# A nanobody against a DUF1491 protein

The target is a DUF1491 domain-containing protein from Hyphomonadaceae. Its binding site combines the hydrophobic edge of a β-strand, an acidic patch and the surfaces of nearby helices.

Target sequence: MPTQIWVEALIRRAQLAGAAGFVVHAGDAARGDVVIKVADLSGGARVYVPRTGMDGCRRFAALDAQGVGPDEASADDYFNRARQRDADVWLVEIEDPQGRHFLTEPVEP

The binder is a 125-residue nanobody (VHH), numbered sequentially rather than by an antibody scheme.

Starting sequence: QVQLVESGGGVVQPGRSLRLSCAASGSKFPFHKMGWYRQAPGKQRELVASIKIATGFANYADSVKGRFTISRDNSKNTMYLQMNSLKPEDTAVYYCYALVGKRMPPFYSLLEPYWGQGTQVTVSS

Co-folded model of the target and the binder:
Amino acid sequence: MPTQIWVEALIRRAQLAGAAGFVVHAGDAARGDVVIKVADLSGGARVYVPRTGMDGCRRFAALDAQGVGPDEASADDYFNRARQRDADVWLVEIEDPQGRHFLTEPVEP
Amino acid sequence: QVQLVESGGGVVQPGRSLRLSCAASGSKFPFHKMGWYRQAPGKQRELVASIKIATGFANYADSVKGRFTISRDNSKNTMYLQMNSLKPEDTAVYYCYALVGKRMPPFYSLLEPYWGQGTQVTVSS
């Protein structure tokens, strides 16, 4: 699945559940990586990055243990650094008071 | 065209205060977020403070919490950063920053960033 289509589907799922989704940076439409920030609208945020599972399938991991979050400021710093490292990356913000990410892939605890 | 112009930078002694201003013009679309980044020589640009326009909620980097305050004058297109108890570590170029939501029909909004030219803040004895 092209990355742009995957991103559009994610944002659509969030919108249907009453959350909001925004593209902060549009990367390579076909093969760009994705990084997802979920902002809770109370000053908190979590960042999810892709990982390869042992079966070769994509999963996501939160960056809490790496000091990204729980403040949205630290998540925004991470987004700025990620954009500078990889111009092809998609940076997506989900805004949901419940902090839902709406990912369909497995998410590591 | 969106333009962001910073002012209020300067050279001050440690422990003193400065107030940065950012005048915004030219936007035909609502702002989503406004804020301040800074960049010291040889370092990456880092977020200092931001405010989400729809909610008024402000976020701060840990290094400035309790010392810096972001505010916006609703009657003017001006954003402020009050910087108290300045330290030498705060020395940097400070950039005003705004995100404007551009609709990308049919599926999403792109948050387009706009940057000011920067204003130098130097904190030294």

All structures and binding effects here come from computation, not measurement. Each trial mutates the incumbent, the best binder design so far, and is compared with it.

## The CDR loops and the strand edge

Problem: Would F57→Y be predicted to bind less well than the starting design?

Solution: No, about as well. In CDR2, F57 rests against target loop residues S42 and G43. Tyrosine keeps that packing and adds a hydrogen bond to the S42 backbone, which may only replace one made with water. The incumbent stays.

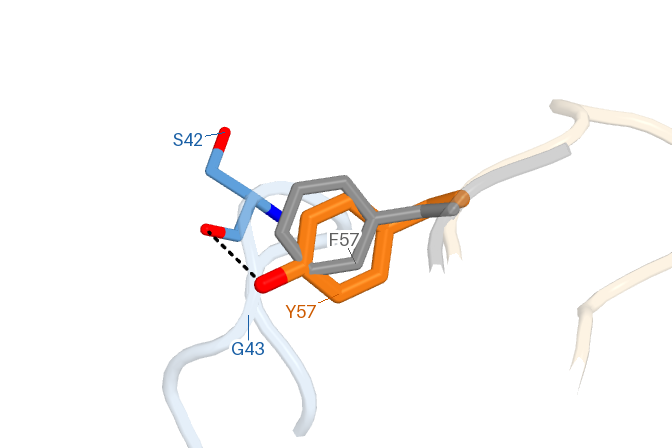
F57→Y beside target S42 and G43, with the old side chain gray, the new one orange and target residues blue. The close-ups each come from a single predicted structure, whose polar contacts are dashed; the text goes by what most predictions agree on, which may be fewer bonds.

Problem: What does L110→E do to predicted affinity?

Solution: It reduces it. L110, in CDR3, lies against target V23. With glutamate, the binder cannot be placed reliably, so its new contacts are unknown. A charge probably suits this hydrophobic spot poorly, and leucine stays.

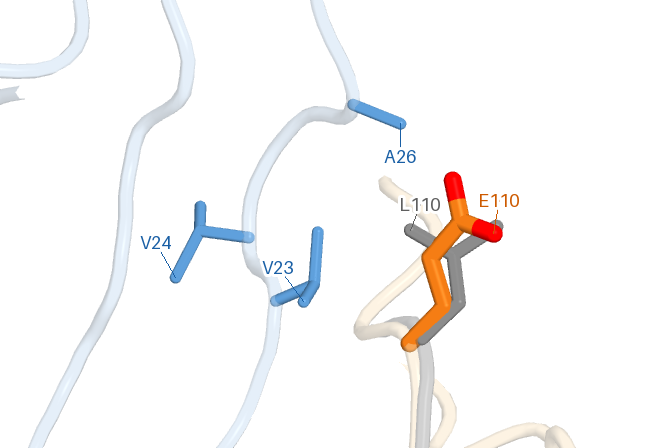
L110→E near target V23, V24 and A26.

Problem: Would L110→F + L111→F bind better or worse in the model?

Solution: Far worse. Both CDR3 leucines line the target strand: L110 touches V23, while L111 touches F22 and V24 and hydrogen-bonds to V23, backbone to backbone. The variant has no trustworthy bound structure and is dropped. The rings may be too bulky, though neither can be blamed individually.

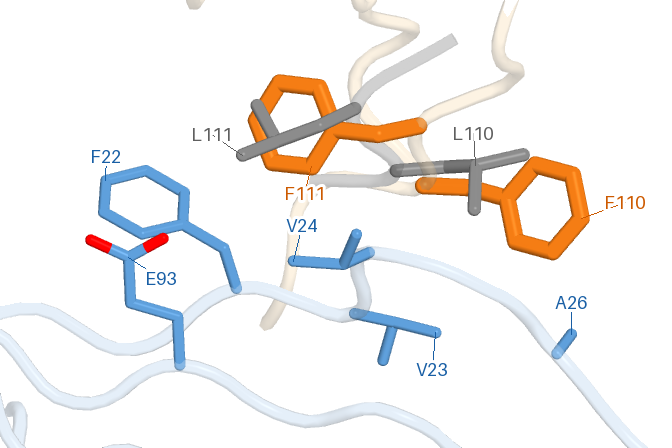
L110→F + L111→F around target F22, V23 and V24.

Problem: Would you keep G101→I + F107→Y or drop it?

Solution: Keep it; predicted binding improves, making this the incumbent. In CDR3, G101 has no lasting target contact, whereas isoleucine reaches target F22. Position 107 lies against target E8 with either ring. Added hydrophobic burial at F22 is a plausible cause, but the mutations are not tested separately.

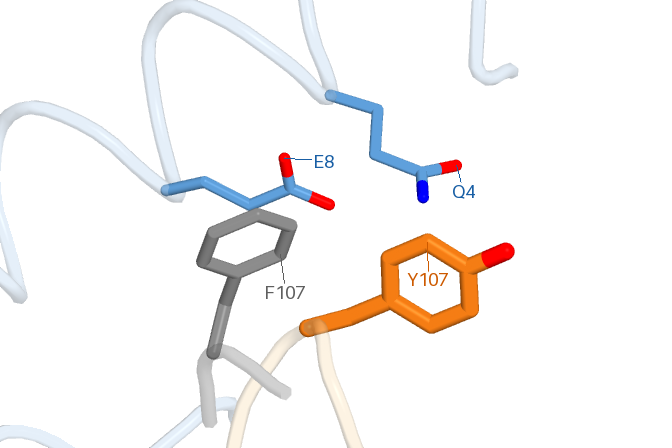
F107→Y beside target Q4 and E8.

Problem: With H32→V + I101→V, is the binder expected to become less sticky toward the target?

Solution: Yes, far less sticky. H32 in CDR1 and I101 in CDR3 both touch target F22, and H32 also hydrogen-bonds to target E95. Valine is smaller than either and cannot supply that bond. The variant's placement is uncertain, and either mutation could be responsible. Both are discarded.

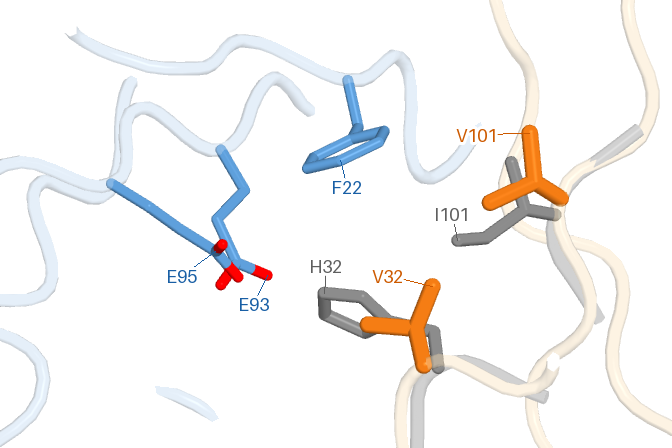
H32→V + I101→V near target F22, E93 and E95.

Problem: Does L111→I make this a weaker binder in the prediction?

Solution: Yes, much weaker, so leucine stays. Isoleucine retains the packing on target F22 and V24 and the backbone bond to V23, so the contacts do not explain the loss. Branching closer to the backbone may fit this position badly.

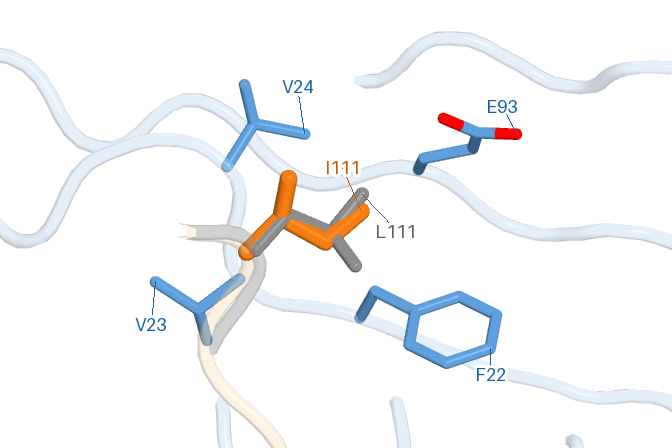
L111→I against target F22, V23 and V24.

Problem: Would S109→P + P113→D be predicted to bind less well than the incumbent?

Solution: Yes, less well, and it is dropped. In CDR3, proline preserves S109's contact with target F22 and backbone bond to V23. D113 turns a glancing contact with target R83 into a salt bridge, but binder K33 loses its bridge to target E72. Moving a proline within the loop may strain it.

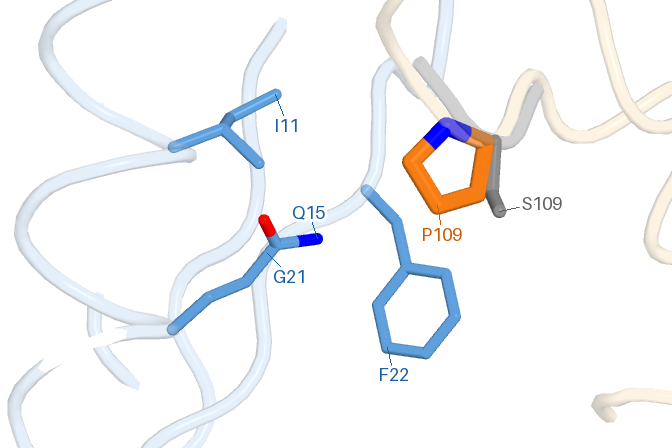
S109→P near target I11, Q15 and F22.

## Helix contacts and the acidic patch

Problem: What does Y107→N do to computed affinity?

Solution: It leaves it about the same. Like tyrosine, asparagine lies against target helix residue E8, and it adds a hydrogen bond there. An aromatic ring appears unnecessary at this CDR3 position, but without a gain the incumbent stands.

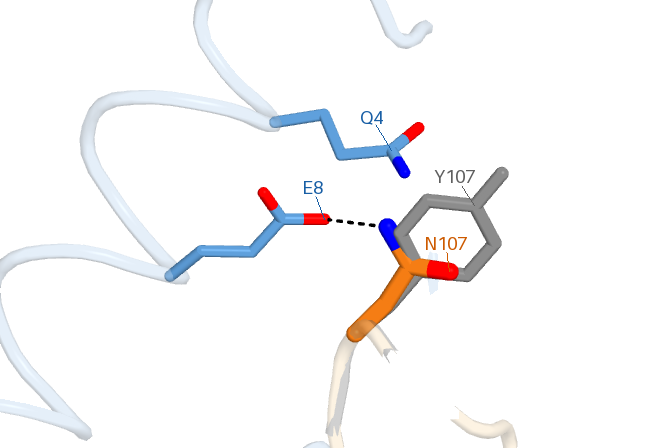
Y107→N beside target Q4 and E8.

Problem: Would Y107→E + P113→G bind better or worse in the model?

Solution: Far worse, so both are discarded. E107 still touches target E8, now setting acid against acid. G113 gives up proline's faint contact with target R83, and binder Y108 loses its packing on target W90. Repulsion and a looser CDR3 could both contribute.

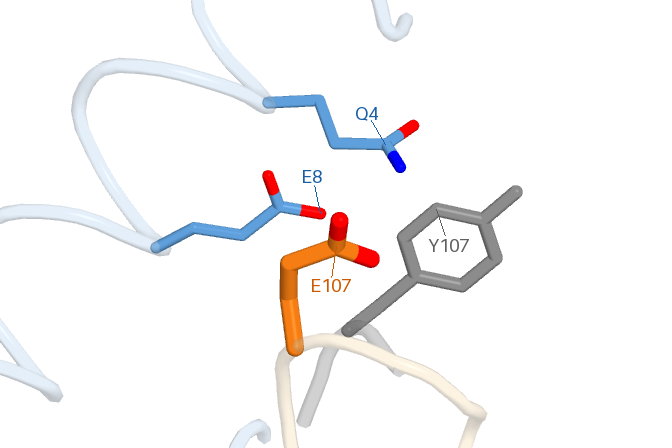
Y107→E beside target Q4 and E8.

Problem: Would you keep S50→G or drop it?

Solution: Keep it; predicted binding improves, and it becomes the incumbent. S50 in CDR2 only grazes target D76, and glycine makes no steady contact. Binder K52 now sits near the similarly charged target K37, so the contacts do not explain the gain. Removing the side chain might let its neighbours settle better.

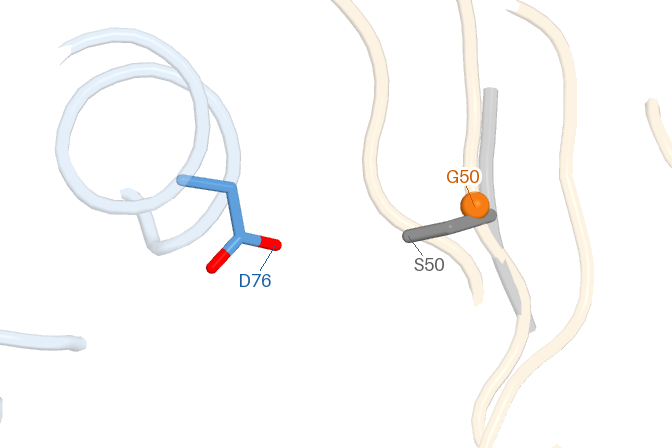
S50→G near target D76.

Problem: With K33→R + F57→Y, is the binder expected to become less sticky?

Solution: Yes, less sticky, and the incumbent stays. In CDR1, K33 pairs with target D76; arginine reaches E72 as well, and both sit near target K37. Y57 again bonds to the target S42 backbone and touches G43. However, binder Y37 and N59 lose their packing on target N80 and A73, respectively. F57→Y alone was neutral on the starting design, which casts suspicion on R33 without isolating it.

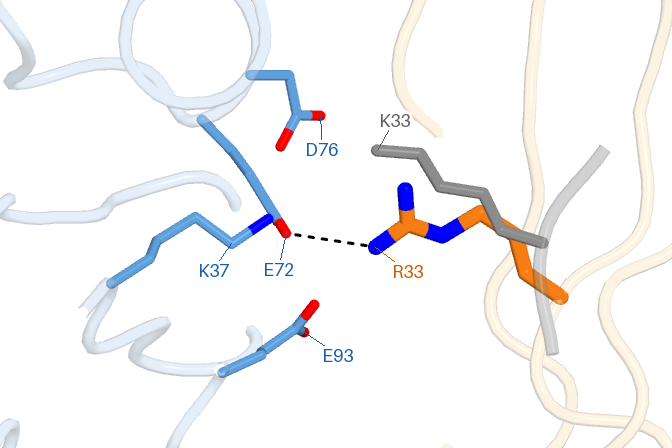
K33→R among target K37, E72, D76 and E93.

Problem: Does Y108→R make this a weaker binder in the prediction?

Solution: Yes, much weaker, and it is rejected. In CDR3, Y108 covers target V23 and W90. Arginine abandons both for a salt bridge with target E8, apparently a poor exchange for hydrophobic packing.

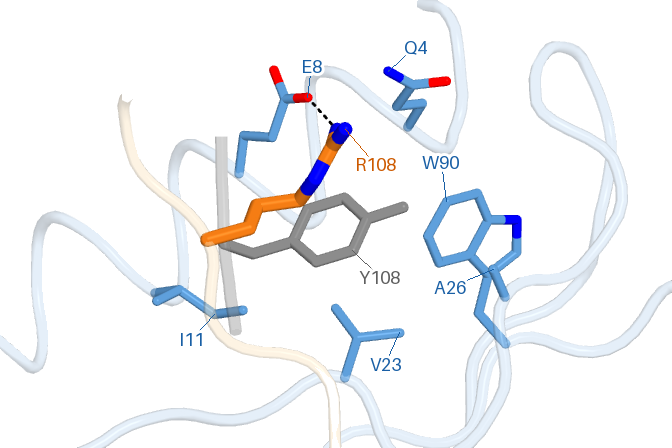
Y108→R near target E8, V23 and W90.

Problem: Would K52→R be predicted to bind less well than the incumbent?

Solution: No, it would bind better, and it takes over as incumbent. This CDR2 arginine keeps lysine's salt bridges to target E72, E93 and E95, still near K37, and adds packing on L41. Its broad, flat charged group probably suits both the acid cluster and the adjoining leucine.

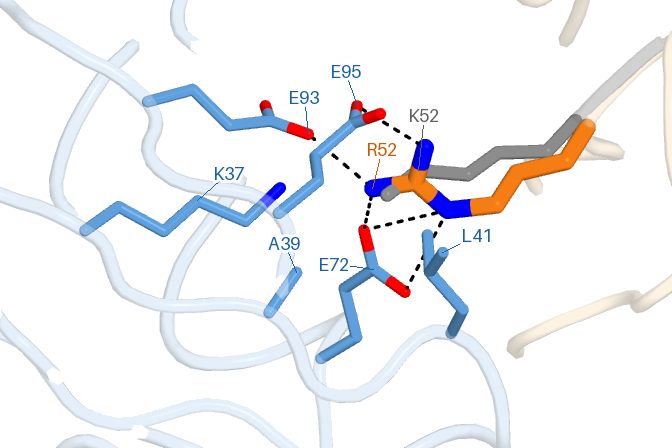
K52→R among target L41, E72, E93 and E95.

Problem: What does Y108→M do to predicted affinity?

Solution: Little or nothing, so tyrosine stays. Methionine keeps target V23 and trades W90 for V7, E8 and I11, while binder M104 moves onto target V23 and W90. Together with the arginine result, this suggests that hydrophobic coverage matters more than the ring itself.

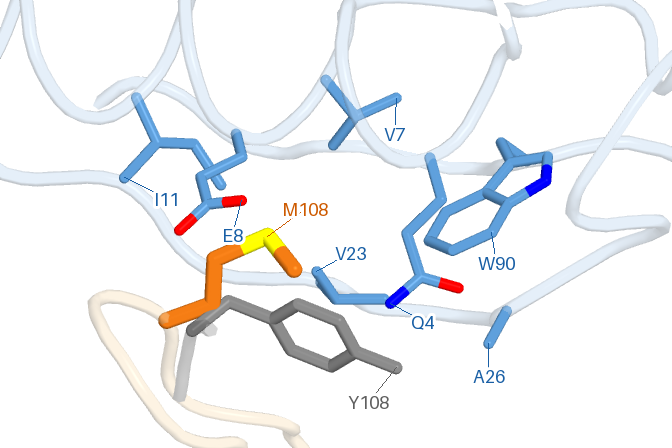
Y108→M among target V7, E8, I11, V23 and W90.

Problem: Would R52→Y bind better or worse in the model?

Solution: Worse, so arginine stays. Tyrosine touches target L41 and E72 and hydrogen-bonds to E72, but forfeits the salt bridges. Binder H32 gains packing on target E95, while N59 loses target A73. Packing evidently does not replace positive charge at position 52.

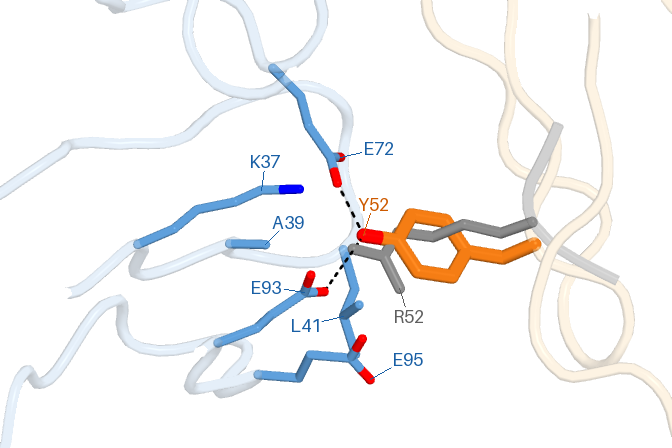
R52→Y among target L41, E72, E93 and E95.

## CDR3 and the helix face

Problem: Would you keep L111→P or drop it?

Solution: Drop it; predicted binding suffers badly. Leucine contacts target F22 and V24 and pairs with the V23 backbone, whereas the proline variant yields no dependable placement. Proline lacks a backbone NH and may disrupt that pairing. With the isoleucine result, this points to strict shape requirements.

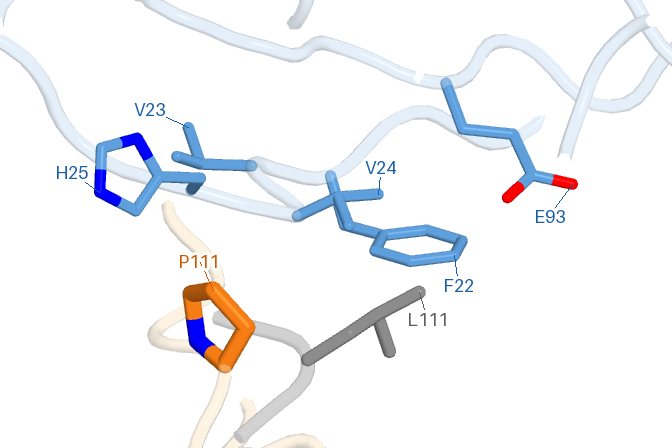
L111→P near target F22, V23 and V24.

Problem: With Y107→R, is the binder expected to become less sticky?

Solution: No, about equally sticky, and the incumbent stands. Arginine gives up tyrosine's contact with target E8 and finds no stable partner, despite their opposite charges. As with asparagine, the side chain at 107 seems to add little.

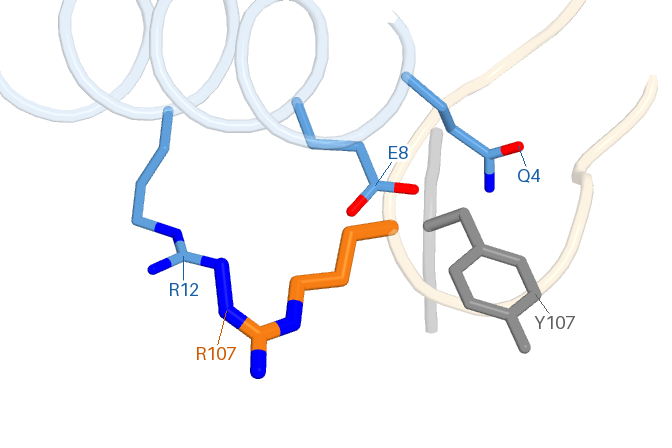
Y107→R near target Q4, E8 and R12.

Problem: Does N59→K make this a weaker binder in the prediction?

Solution: Yes, much weaker, so asparagine stays. In CDR2, N59 sits against target E72 and A73. Lysine instead pairs with target D76, which binder K33 loses. Framework residues Y37 and R45 also lose their packing and backbone hydrogen bond, respectively, with target N80. The new charge seems to compete with K33 and unsettle the helix contacts.

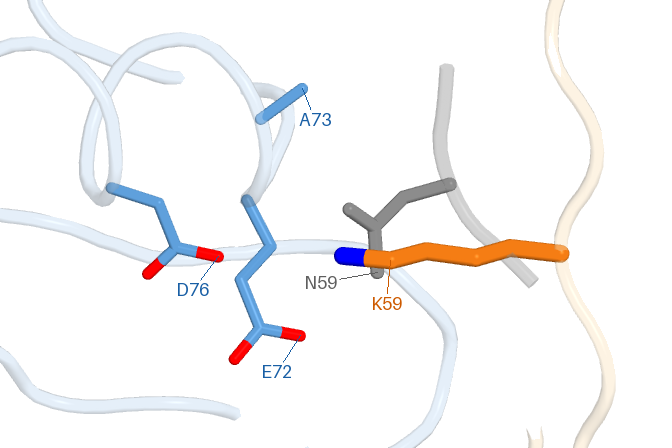
N59→K beside target E72, A73 and D76.

Problem: Would S109→P + P113→E be predicted to bind less well than the incumbent?

Solution: Yes, far less well, and it is dropped. P109 retains serine's contacts with target F22 and V23, and E113 forms a salt bridge with target R83, which proline only brushes. Binder Y108 gains contact with target E8, but R45 loses its backbone bond to target N80. Both S109→P variants also replace P113 with an acid, so the cause remains unresolved.

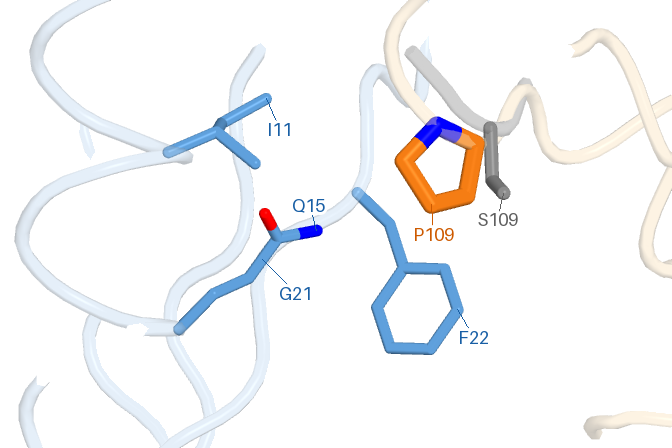
S109→P near target I11, Q15 and F22.

## The whole interface

The best design carries S50→G + K52→R + G101→I + F107→Y. It is predicted to bind far better than the starting design, with a confidently modelled interface.

Final sequence: QVQLVESGGGVVQPGRSLRLSCAASGSKFPFHKMGWYRQAPGKQRELVAGIRIATGFANYADSVKGRFTISRDNSKNTMYLQMNSLKPEDTAVYYCYALVIKRMPPYYSLLEPYWGQGTQVTVSS

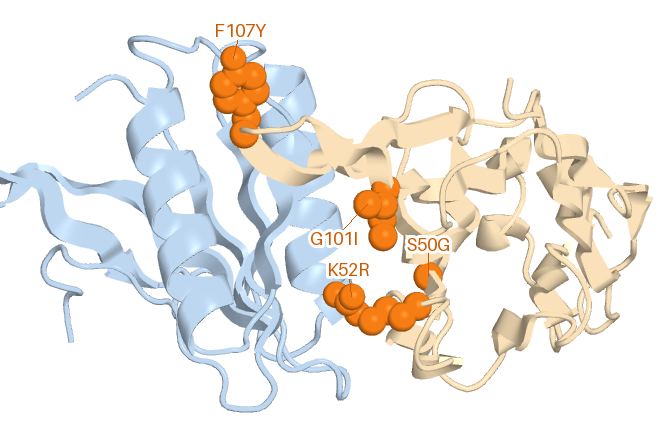
The final complex, with the target pale blue, the binder pale orange and side chains that differ from the start as orange spheres.

Along target F22, V23 and V24, the predictions favor backbone pairing through binder S109 and L111, with leucine at 110 and especially 111. H32 and I101 also cover target F22. Binder position 108 does best with a hydrophobic side chain, tyrosine or methionine, whereas 107 tolerates tyrosine, asparagine or arginine.

At the acidic patch, the predictions favor binder R52 against target E72, E93, E95 and L41, supported by K33 at target E72 and D76. Glycine is preferred to serine at binder position 50, N59 fits the helix, and 57 accepts phenylalanine or tyrosine.

They argue against glutamate at binder position 110, arginine at 108, lysine at 59, tyrosine at 52 and isoleucine or proline at 111. Paired mutations also call for caution about enlarging 110 and 111, shrinking 32 and 101, placing an acid at 107 or moving the CDR3 proline from 113 to 109. Above all, they favor preserving the existing packing and charge pairs, since no variant that adds a salt bridge is predicted to bind better.